Interviewer: The target is an anti-sigma factor antagonist from Planctomycetota: MPKRRRDVEFKEQKVGAVLVLRPEGPLKADSAEDLKNRMTQAMGESLGRCVLDASAIQFIDSRGLETLLEINEAVAQTGHLLKLCGANETVREVLDLTQLAAQFEQFPDVSSAVRSFL

The starting design is a 91-residue minibinder: MSRRSRRRRSRRARRKLFRLLNEQFDRVSRAYAEIVRREGAGSARAAELAALIRELDDLLDDAFRRGGFASDDKFEEFLRHLRRAKRAIAR

Structure prediction before any mutation:
């Protein structure tokens, strides 16, 4: 039986009206698709108040970057930019080199990202 | 959301990523032209940048024709060359 392994585990929590999603593992083709699907769902549930907690993402490939741009486009329909927090040095470097860092909002931690909705 | 709408969004995101990478290539190319003006094309820094620009151009051209990088290795190679080019520009 071909098995679609759950390659990405998610932790999620609500902080007030904000839904925080923390994928665990690298952001690659299959895991990026799972993240996209969950973020789209969360946007509807939270009326656009979502944060992507990147603290458990080890690295991002080109498909993962495309997915972040897809997510950002969907978030933009709510009047916000994608809010990302907790990225490690490897992830931050890739975002800087590719200039994706300029396409969305980055925060050092969950608290600061959540407060940005206030 | 329809399957057609998701495919359109995916193609837009891919095109946007490609535009951003080409913008980085263009910035490196412009910096190289300035360095050639100041230091000459034969300088060590200019020669290094010329080689890196050829590699970046080849990788982007191939990615453009394919509709994406051929592999994770090719994307990582692009990032390595871009990083080296930016470092050479900064001194």
């Amino acid at each position: 039986m071909p098995k679609r392994r759950r390659d990405v585990e998610f932790k999620e929590q609500k902080v007030g009206a904000v839904l925080v999603l923390r994928p665990e593992g690298p952001l690659k083709a299959d895991s990026a698709e799972d993240l996209k699907n969950r973020m789209t769902q969360a946007m509807g549930e939270s009326l656009g108040r979502c944060v992507l907690d990147a603290s458990a993402i080890q690295f991002i490939d080109s498909r993962g970057l495309e997915t972040l741009l897809e997510i950002n486009e969907a978030v933009a329909q709510t009047g916000h930019l994608l809010k990302l927090c907790g990225a490690n040095e490897t992830v931050r470097e890739v975002l800087d080199l590719t200039q994706l860092a300029a396409q969305f909002e980055q925060f050092p931690d969950v608290s600061s990202a959540v407060r940005s909705f206030l | 959301m329809s399957r057609r709408s998701r495919r359109r969004r995916s193609r837009r995101a891919r095109r946007k990523l490609f535009r951003l990478l080409n913008e980085q290539f263009d910035r490196v190319s412009r910096a190289y032209a300035e360095i050639v003006r100041r230091e000459g094309a034969g300088s060590a820094r200019a020669a290094e940048l010329a080689a890196l620009i050829r590699e970046l151009d080849d990788l982007l051209d191939d990615a453009f024709r394919r509709g994406g990088f051929a592999s994770d290795d090719k994307f990582e190679e692009f990032l390595r060359h871009l990083r080296r080019a930016k470092r050479a520009i900064a001194r």

Where do they meet?

Designer: Helices 1 and 3 of the binder lie against a mostly helical site. There the target offers hydrophobic L65, L69, V94, L97 and L100, acidic D61, E66, E70, E73 and E93, and polar S62, T98 and Q99. Nothing here is measured; every structure and outcome is a computed prediction.

Interviewer: Call the best design at any point the parent sequence. Imagine a mutant that differs from it only by S10R, in helix 1. How does its affinity compare?

Designer: Predicted affinity is comparable. The serine hydrogen-bonds to target E70. Arginine still touches E70, with a backbone hydrogen bond, but brings its positive charge near target R63, which may offset any benefit. The parent sequence stays.

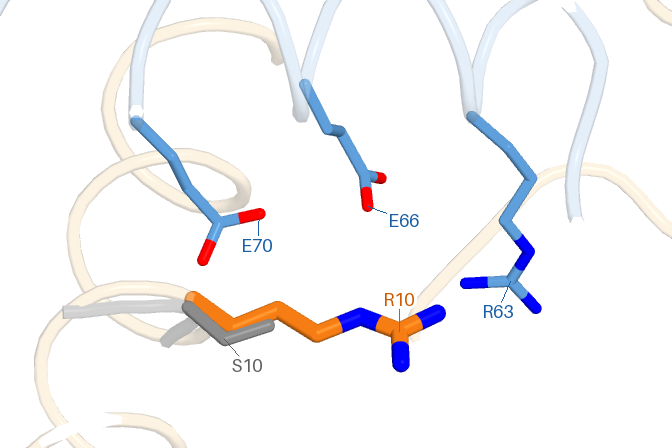
S10R near target R63, E66 and E70, with the old side chain in gray, the new one in orange and target residues in blue. In every panel, a dashed line is a polar contact in that particular model; the text counts only contacts that most of the models share.

Interviewer: What is the expected outcome of R9Q/K86F, in helices 1 and 3?

Designer: Probably improved binding, and this mutant becomes the parent sequence. Position 9 keeps its contact with target E70 and gives up E73, while F86 only grazes target L97, where the lysine rested. Elsewhere, binder L20 trades target L100 for Q99, and binder L20 and E23 gain hydrogen bonds to Q99. That may contribute, but neither change can be credited alone.

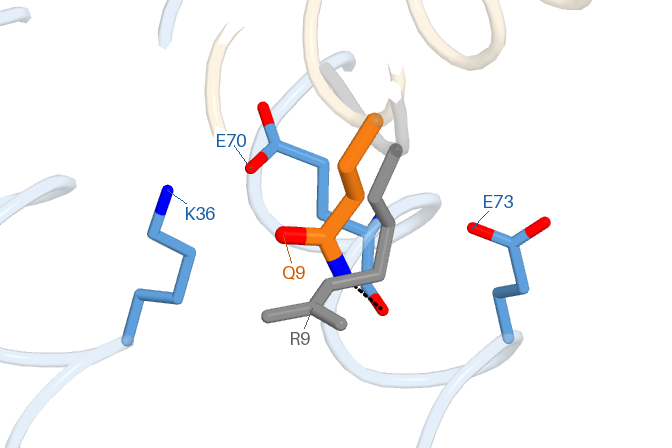
R9Q beside target K36, E70 and E73.

Interviewer: After S10R on this new parent sequence, how well does the binder bind?

Designer: Probably about as well as before, so it is not kept. Here the serine only brushes target K36 and E70. Arginine forms salt bridges with target E33 and E70 but also approaches positive K36 and R63, so attraction and repulsion may cancel.

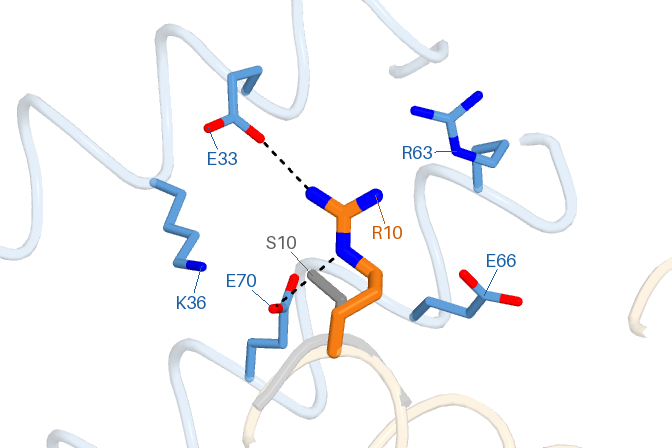
S10R among target E33, K36, R63, E66 and E70.

Interviewer: Does L17Y/F69L, in helix 1 and a loop, improve complementarity?

Designer: No, predicted binding worsens greatly, and the pair is dropped. Binder L17 sits against target S62, L65 and E66; tyrosine keeps those neighbors and hydrogen-bonds to S62. Binder position 69 skims S62 with either side chain. The hydrogen bonds from binder L20 and E23 to target Q99 disappear, but this mutant cannot show which change is responsible.

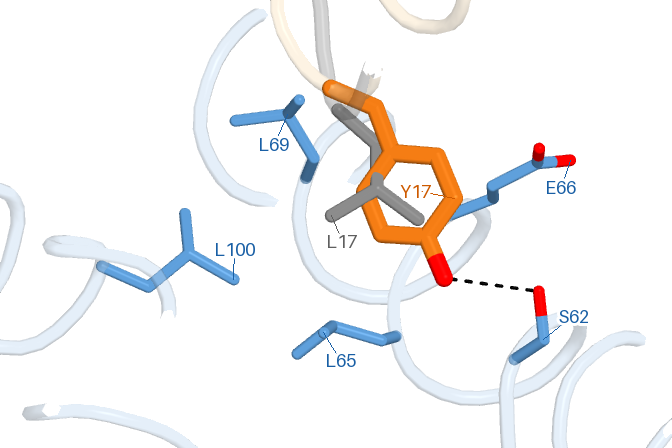
L17Y with target S62, L65, E66, L69 and L100.

Interviewer: Suppose the only change is L20W, in helix 1. How does affinity compare?

Designer: It is predicted to be far lower, so leucine stays. Binder L20 lies against target Q99 and Q103, with a backbone hydrogen bond to Q99. Tryptophan may be too bulky here, but the mutant cannot be placed reliably on the target, so that explanation is tentative.

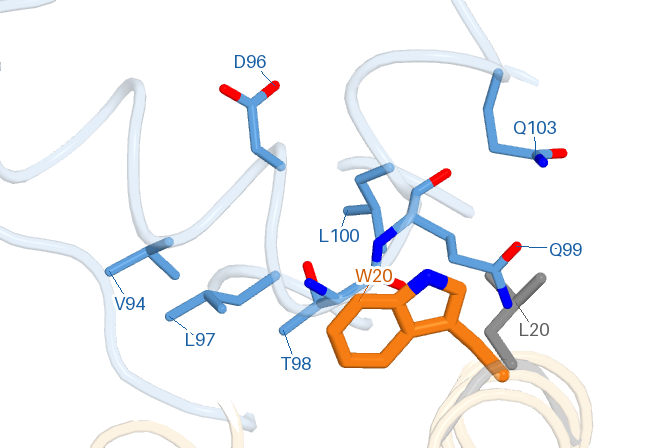
L20W laid onto the earlier design's pose, near target L97, T98, Q99, L100 and Q103.

Interviewer: What do you expect from L82Y/R83M, in helix 3?

Designer: Probably much diminished binding, so neither is kept. Both original residues rest on target L97, and R83 also forms a salt bridge with target E93. Tyrosine makes no lasting contact, and methionine only brushes E93 and L97. Losing hydrophobic cover and a charge pair together plausibly explains the drop.

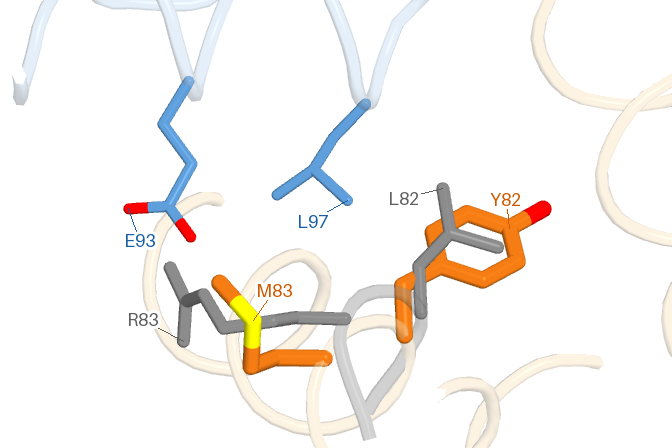
L82Y/R83M opposite target E93 and L97.

Interviewer: How well does it bind after L21A/R87N, in helices 1 and 3?

Designer: Probably far less well, and the parent sequence stands. Binder L21 touches target T98, which the short alanine no longer reaches, although binder L17 picks up a contact there. Position 87 has no stable target contact before or after. That points toward L21A, without isolating it.

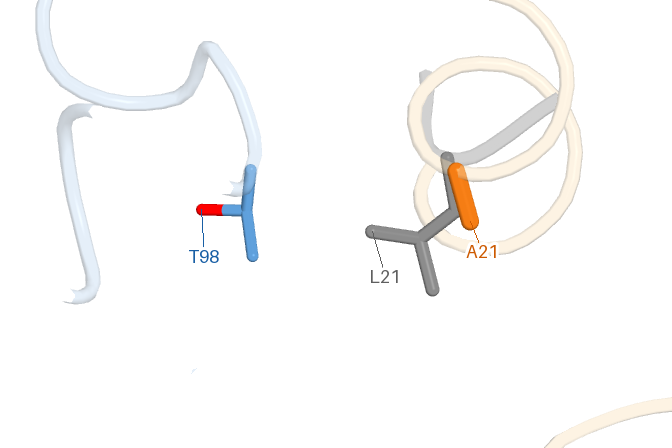
L21A next to target T98.

Interviewer: Does R12M/E23P, both in helix 1, improve the fit?

Designer: No, modelled binding worsens sharply, and both are discarded. Methionine loses the arginine's salt bridge to target E73, though binder K16 takes up that partner. Proline loses the glutamate's hydrogen bond to target Q99 and, lacking a backbone amide hydrogen, may also disturb the helix. Either change could be costly.

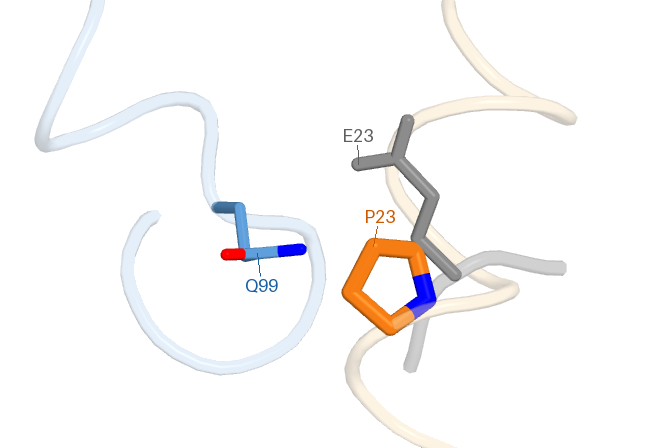
E23P next to target Q99.

Interviewer: Imagine L17Y alone. How does that affinity compare?

Designer: It is predicted to be roughly unchanged, so leucine remains. Tyrosine keeps target S62, L65 and E66, adds a hydrogen bond to S62 and reaches L69 and L100, yet the extra contacts bring no clear gain. The earlier loss with L17Y/F69L therefore seems to come from F69L or the combination, which that loop residue's faint contact does not explain.

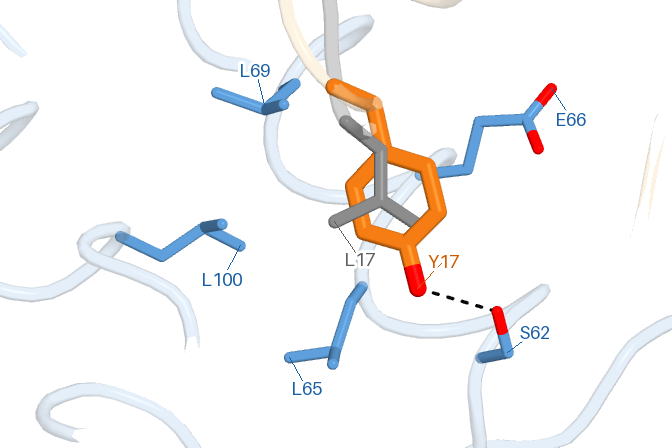
L17Y among target S62, L65, E66, L69 and L100.

Interviewer: What is the expected outcome of D72S, in helix 3?

Designer: Probably improved binding. The aspartate forms a salt bridge with target K28 but also presses against target D61, another negative charge. Serine gives up the bridge and hydrogen-bonds to D61. Replacing repulsion with a small neutral donor appears to be worth more than the lost charge pair. The parent sequence now carries R9Q/D72S/K86F.

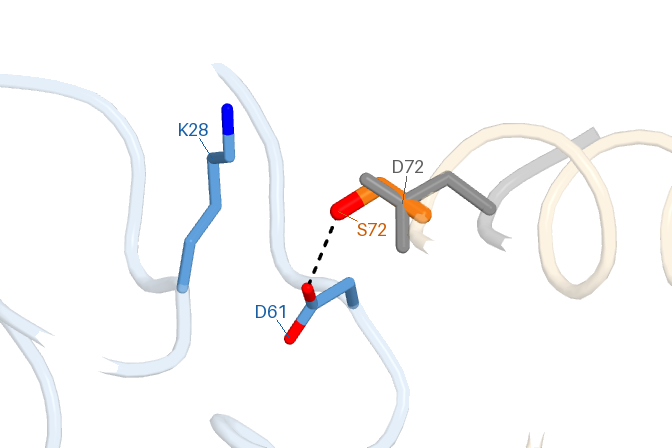
D72S with target K28 and D61.

Interviewer: And after L82Y/R83I, how well does it bind?

Designer: Probably less well, so the pair is set aside. Isoleucine touches target E93 and L97 but cannot make the arginine's salt bridge, and tyrosine has a lighter hold on L97 than leucine does. As with L82Y/R83M, the tyrosine and the missing bridge come together, so their effects cannot be separated.

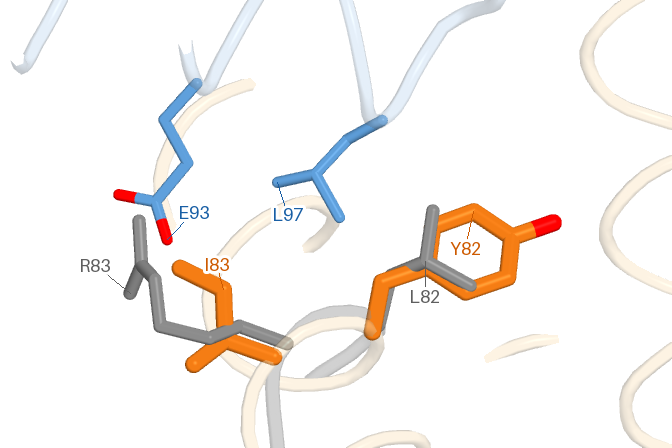
L82Y/R83I opposite target E93 and L97.

Interviewer: Does L20F improve complementarity?

Designer: No, predicted binding is about the same, and leucine is retained. Phenylalanine keeps target Q99 and extends to L100 and Q103, but the hydrogen bonds from binder positions 20 and 23 to Q99 are lost. It looks like an even trade, and suggests room for a phenyl ring where the larger tryptophan fares badly.

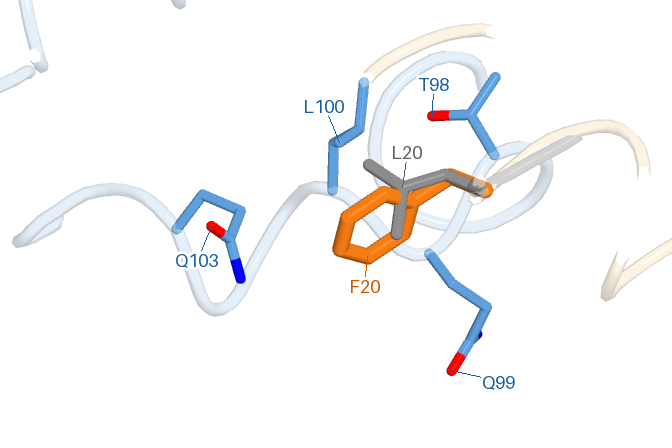
L20F beside target T98, Q99, L100 and Q103.

Interviewer: Picture a mutant with only F75R, in helix 3. How does its affinity compare?

Designer: Computed affinity is far lower, so it is not kept. Binder F75 lies across target D61, S62 and L65. Arginine hydrogen-bonds to S62 and pairs with target E66 but leaves L65. Binder L17 also loses contacts, and binder E76 comes close to the like-charged D61. The new salt bridge apparently cannot replace the ring's packing.

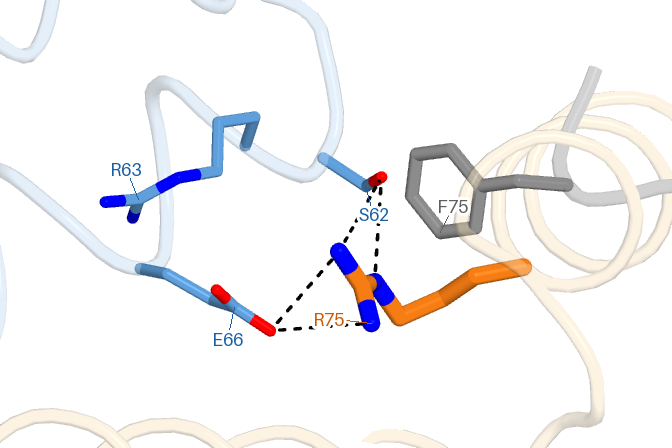
F75R near target S62, R63 and E66, with the old binder laid onto the new pose.

Interviewer: What outcome is expected for L17E?

Designer: Probably greatly diminished binding, so leucine stays. In place of leucine's contacts with target S62, L65 and E66, glutamate only grazes R63 and E66. The binder shifts, and its R12 loses the salt bridge to target E73. Since tyrosine is tolerated, the likely problem is a negative charge between a hydrophobic residue and an acidic one.

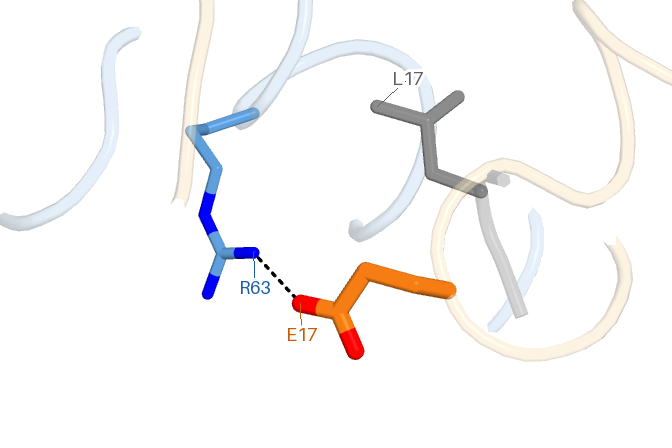
L17E near target R63, with the old binder laid onto the new pose.

Interviewer: How well does it bind after F75I?

Designer: Probably far less well, and phenylalanine remains. Isoleucine keeps target S62 but loses D61 and L65, and binder L17 also comes away from S62 and L65. Hydrophobicity alone seems insufficient. Together with F75R, this suggests that the reach and flat shape of the ring matter.

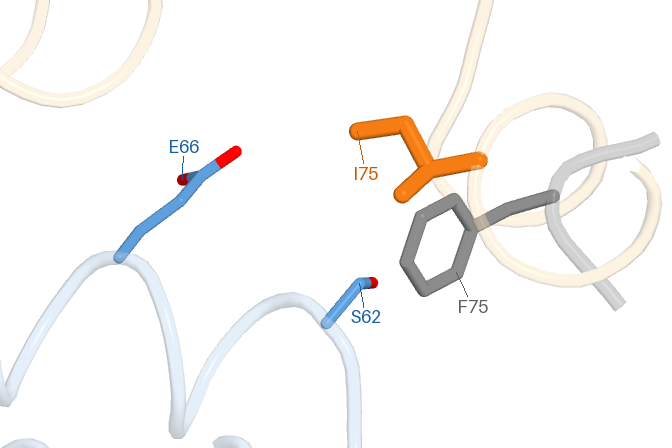
F75I near target S62 and E66, with the old binder laid onto the new pose.

Interviewer: Does R27Q, in helix 1, make the interface more complementary?

Designer: No, binding is predicted to be essentially unchanged, and the parent sequence stands. The arginine hydrogen-bonds to target Q99, whereas glutamine finds no steady partner. That bond seems dispensable, perhaps because binder L20, E23 and Q24 also engage Q99.

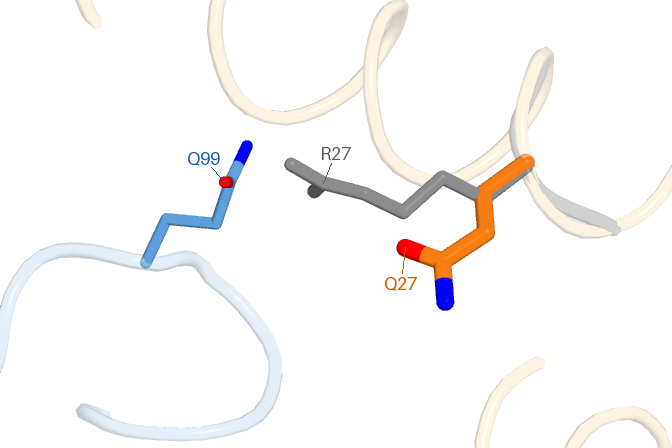
R27Q next to target Q99.

Interviewer: If the only difference is S10K/E23S, how does affinity compare?

Designer: It is comparable in the prediction, so neither is carried forward. Lysine replaces a hydrogen bond to target E70 with salt bridges to E33 and E70, but sits near target K36, echoing the mixed charges that arginine meets there. Serine at binder position 23 preserves the hydrogen bond to target Q99, so that role does not seem to need a charge.

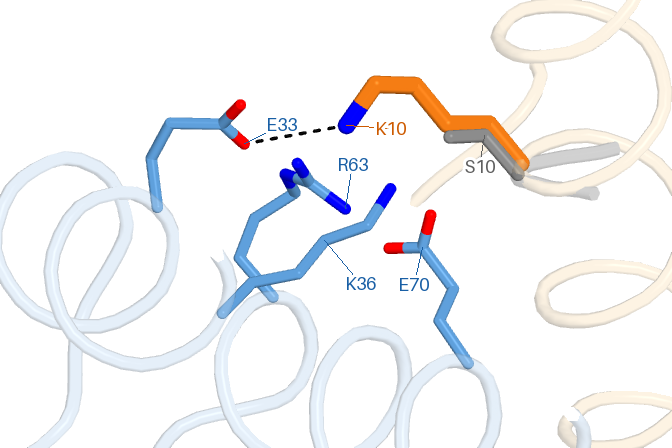
S10K among target E33, K36, R63 and E70.

Interviewer: What is expected of E76M, in helix 3?

Designer: Probably unchanged binding, so glutamate stays. It only skims target F59, while methionine settles against F59 and D61. Meanwhile binder R83 shifts its packing from target E93 to L97. The added contact with this target loop brings no evident benefit.

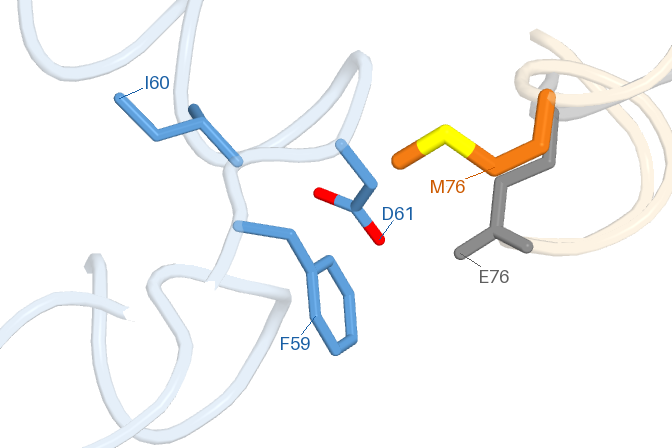
E76M beside target F59, I60 and D61.

Interviewer: After Q9R/E76D, how well does it bind?

Designer: Probably about as well as before, and the parent sequence holds. The restored arginine exchanges a hydrogen bond to the backbone of target E70 for a salt bridge with E73. The shorter aspartate loses a faint touch on target F59. Position 9 appears to accept either residue, at least in this pairing.

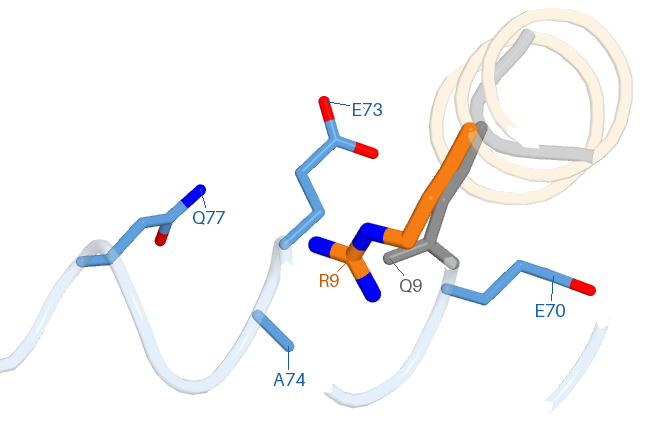
Q9R with target E70, E73, A74 and Q77.

Interviewer: Which design comes out best overall?

Designer: The R9Q/D72S/K86F mutant, predicted to bind far better than the start, with a confidently modelled interface: MSRRSRRRQSRRARRKLFRLLNEQFDRVSRAYAEIVRREGAGSARAAELAALIRELDDLLDDAFRRGGFASSDKFEEFLRHLRRAFRAIAR

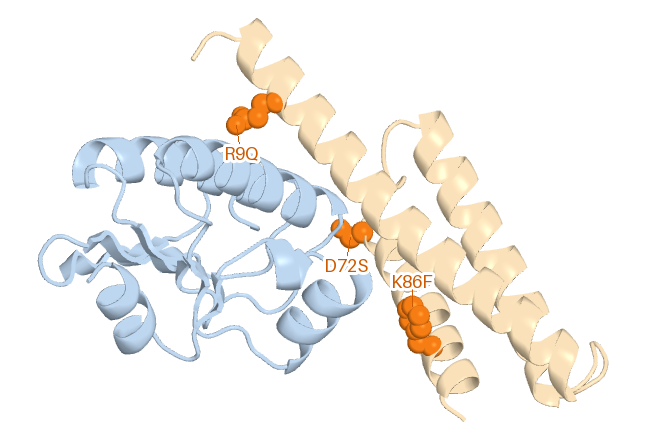
The final complex, with the target in pale blue, the binder in pale orange and side chains that differ from the start as orange spheres.

Interviewer: So what does this target want from a binder?

Designer: The predictions favor a hydrophobic center over target S62 and L65, with phenylalanine at binder position 75 and leucine or tyrosine at 17. They favor leucine or phenylalanine at binder position 20, against target Q99, and a small neutral hydrogen-bonding residue at 72, beside target D61.

On the less direct evidence of paired changes, they favor keeping binder L21 on target T98, binder L82 on target L97, the binder's loop residue F69, and the salt bridges from binder R12 and R83 to target E73 and E93. Binder positions 9, 10, 27 and 76 look more permissive, and added salt bridges at 9 or 10 give no clear predicted gain.

They disfavor an acid at binder position 17 or 72, tryptophan at 20, arginine or isoleucine at 75, and possibly proline within helix 1.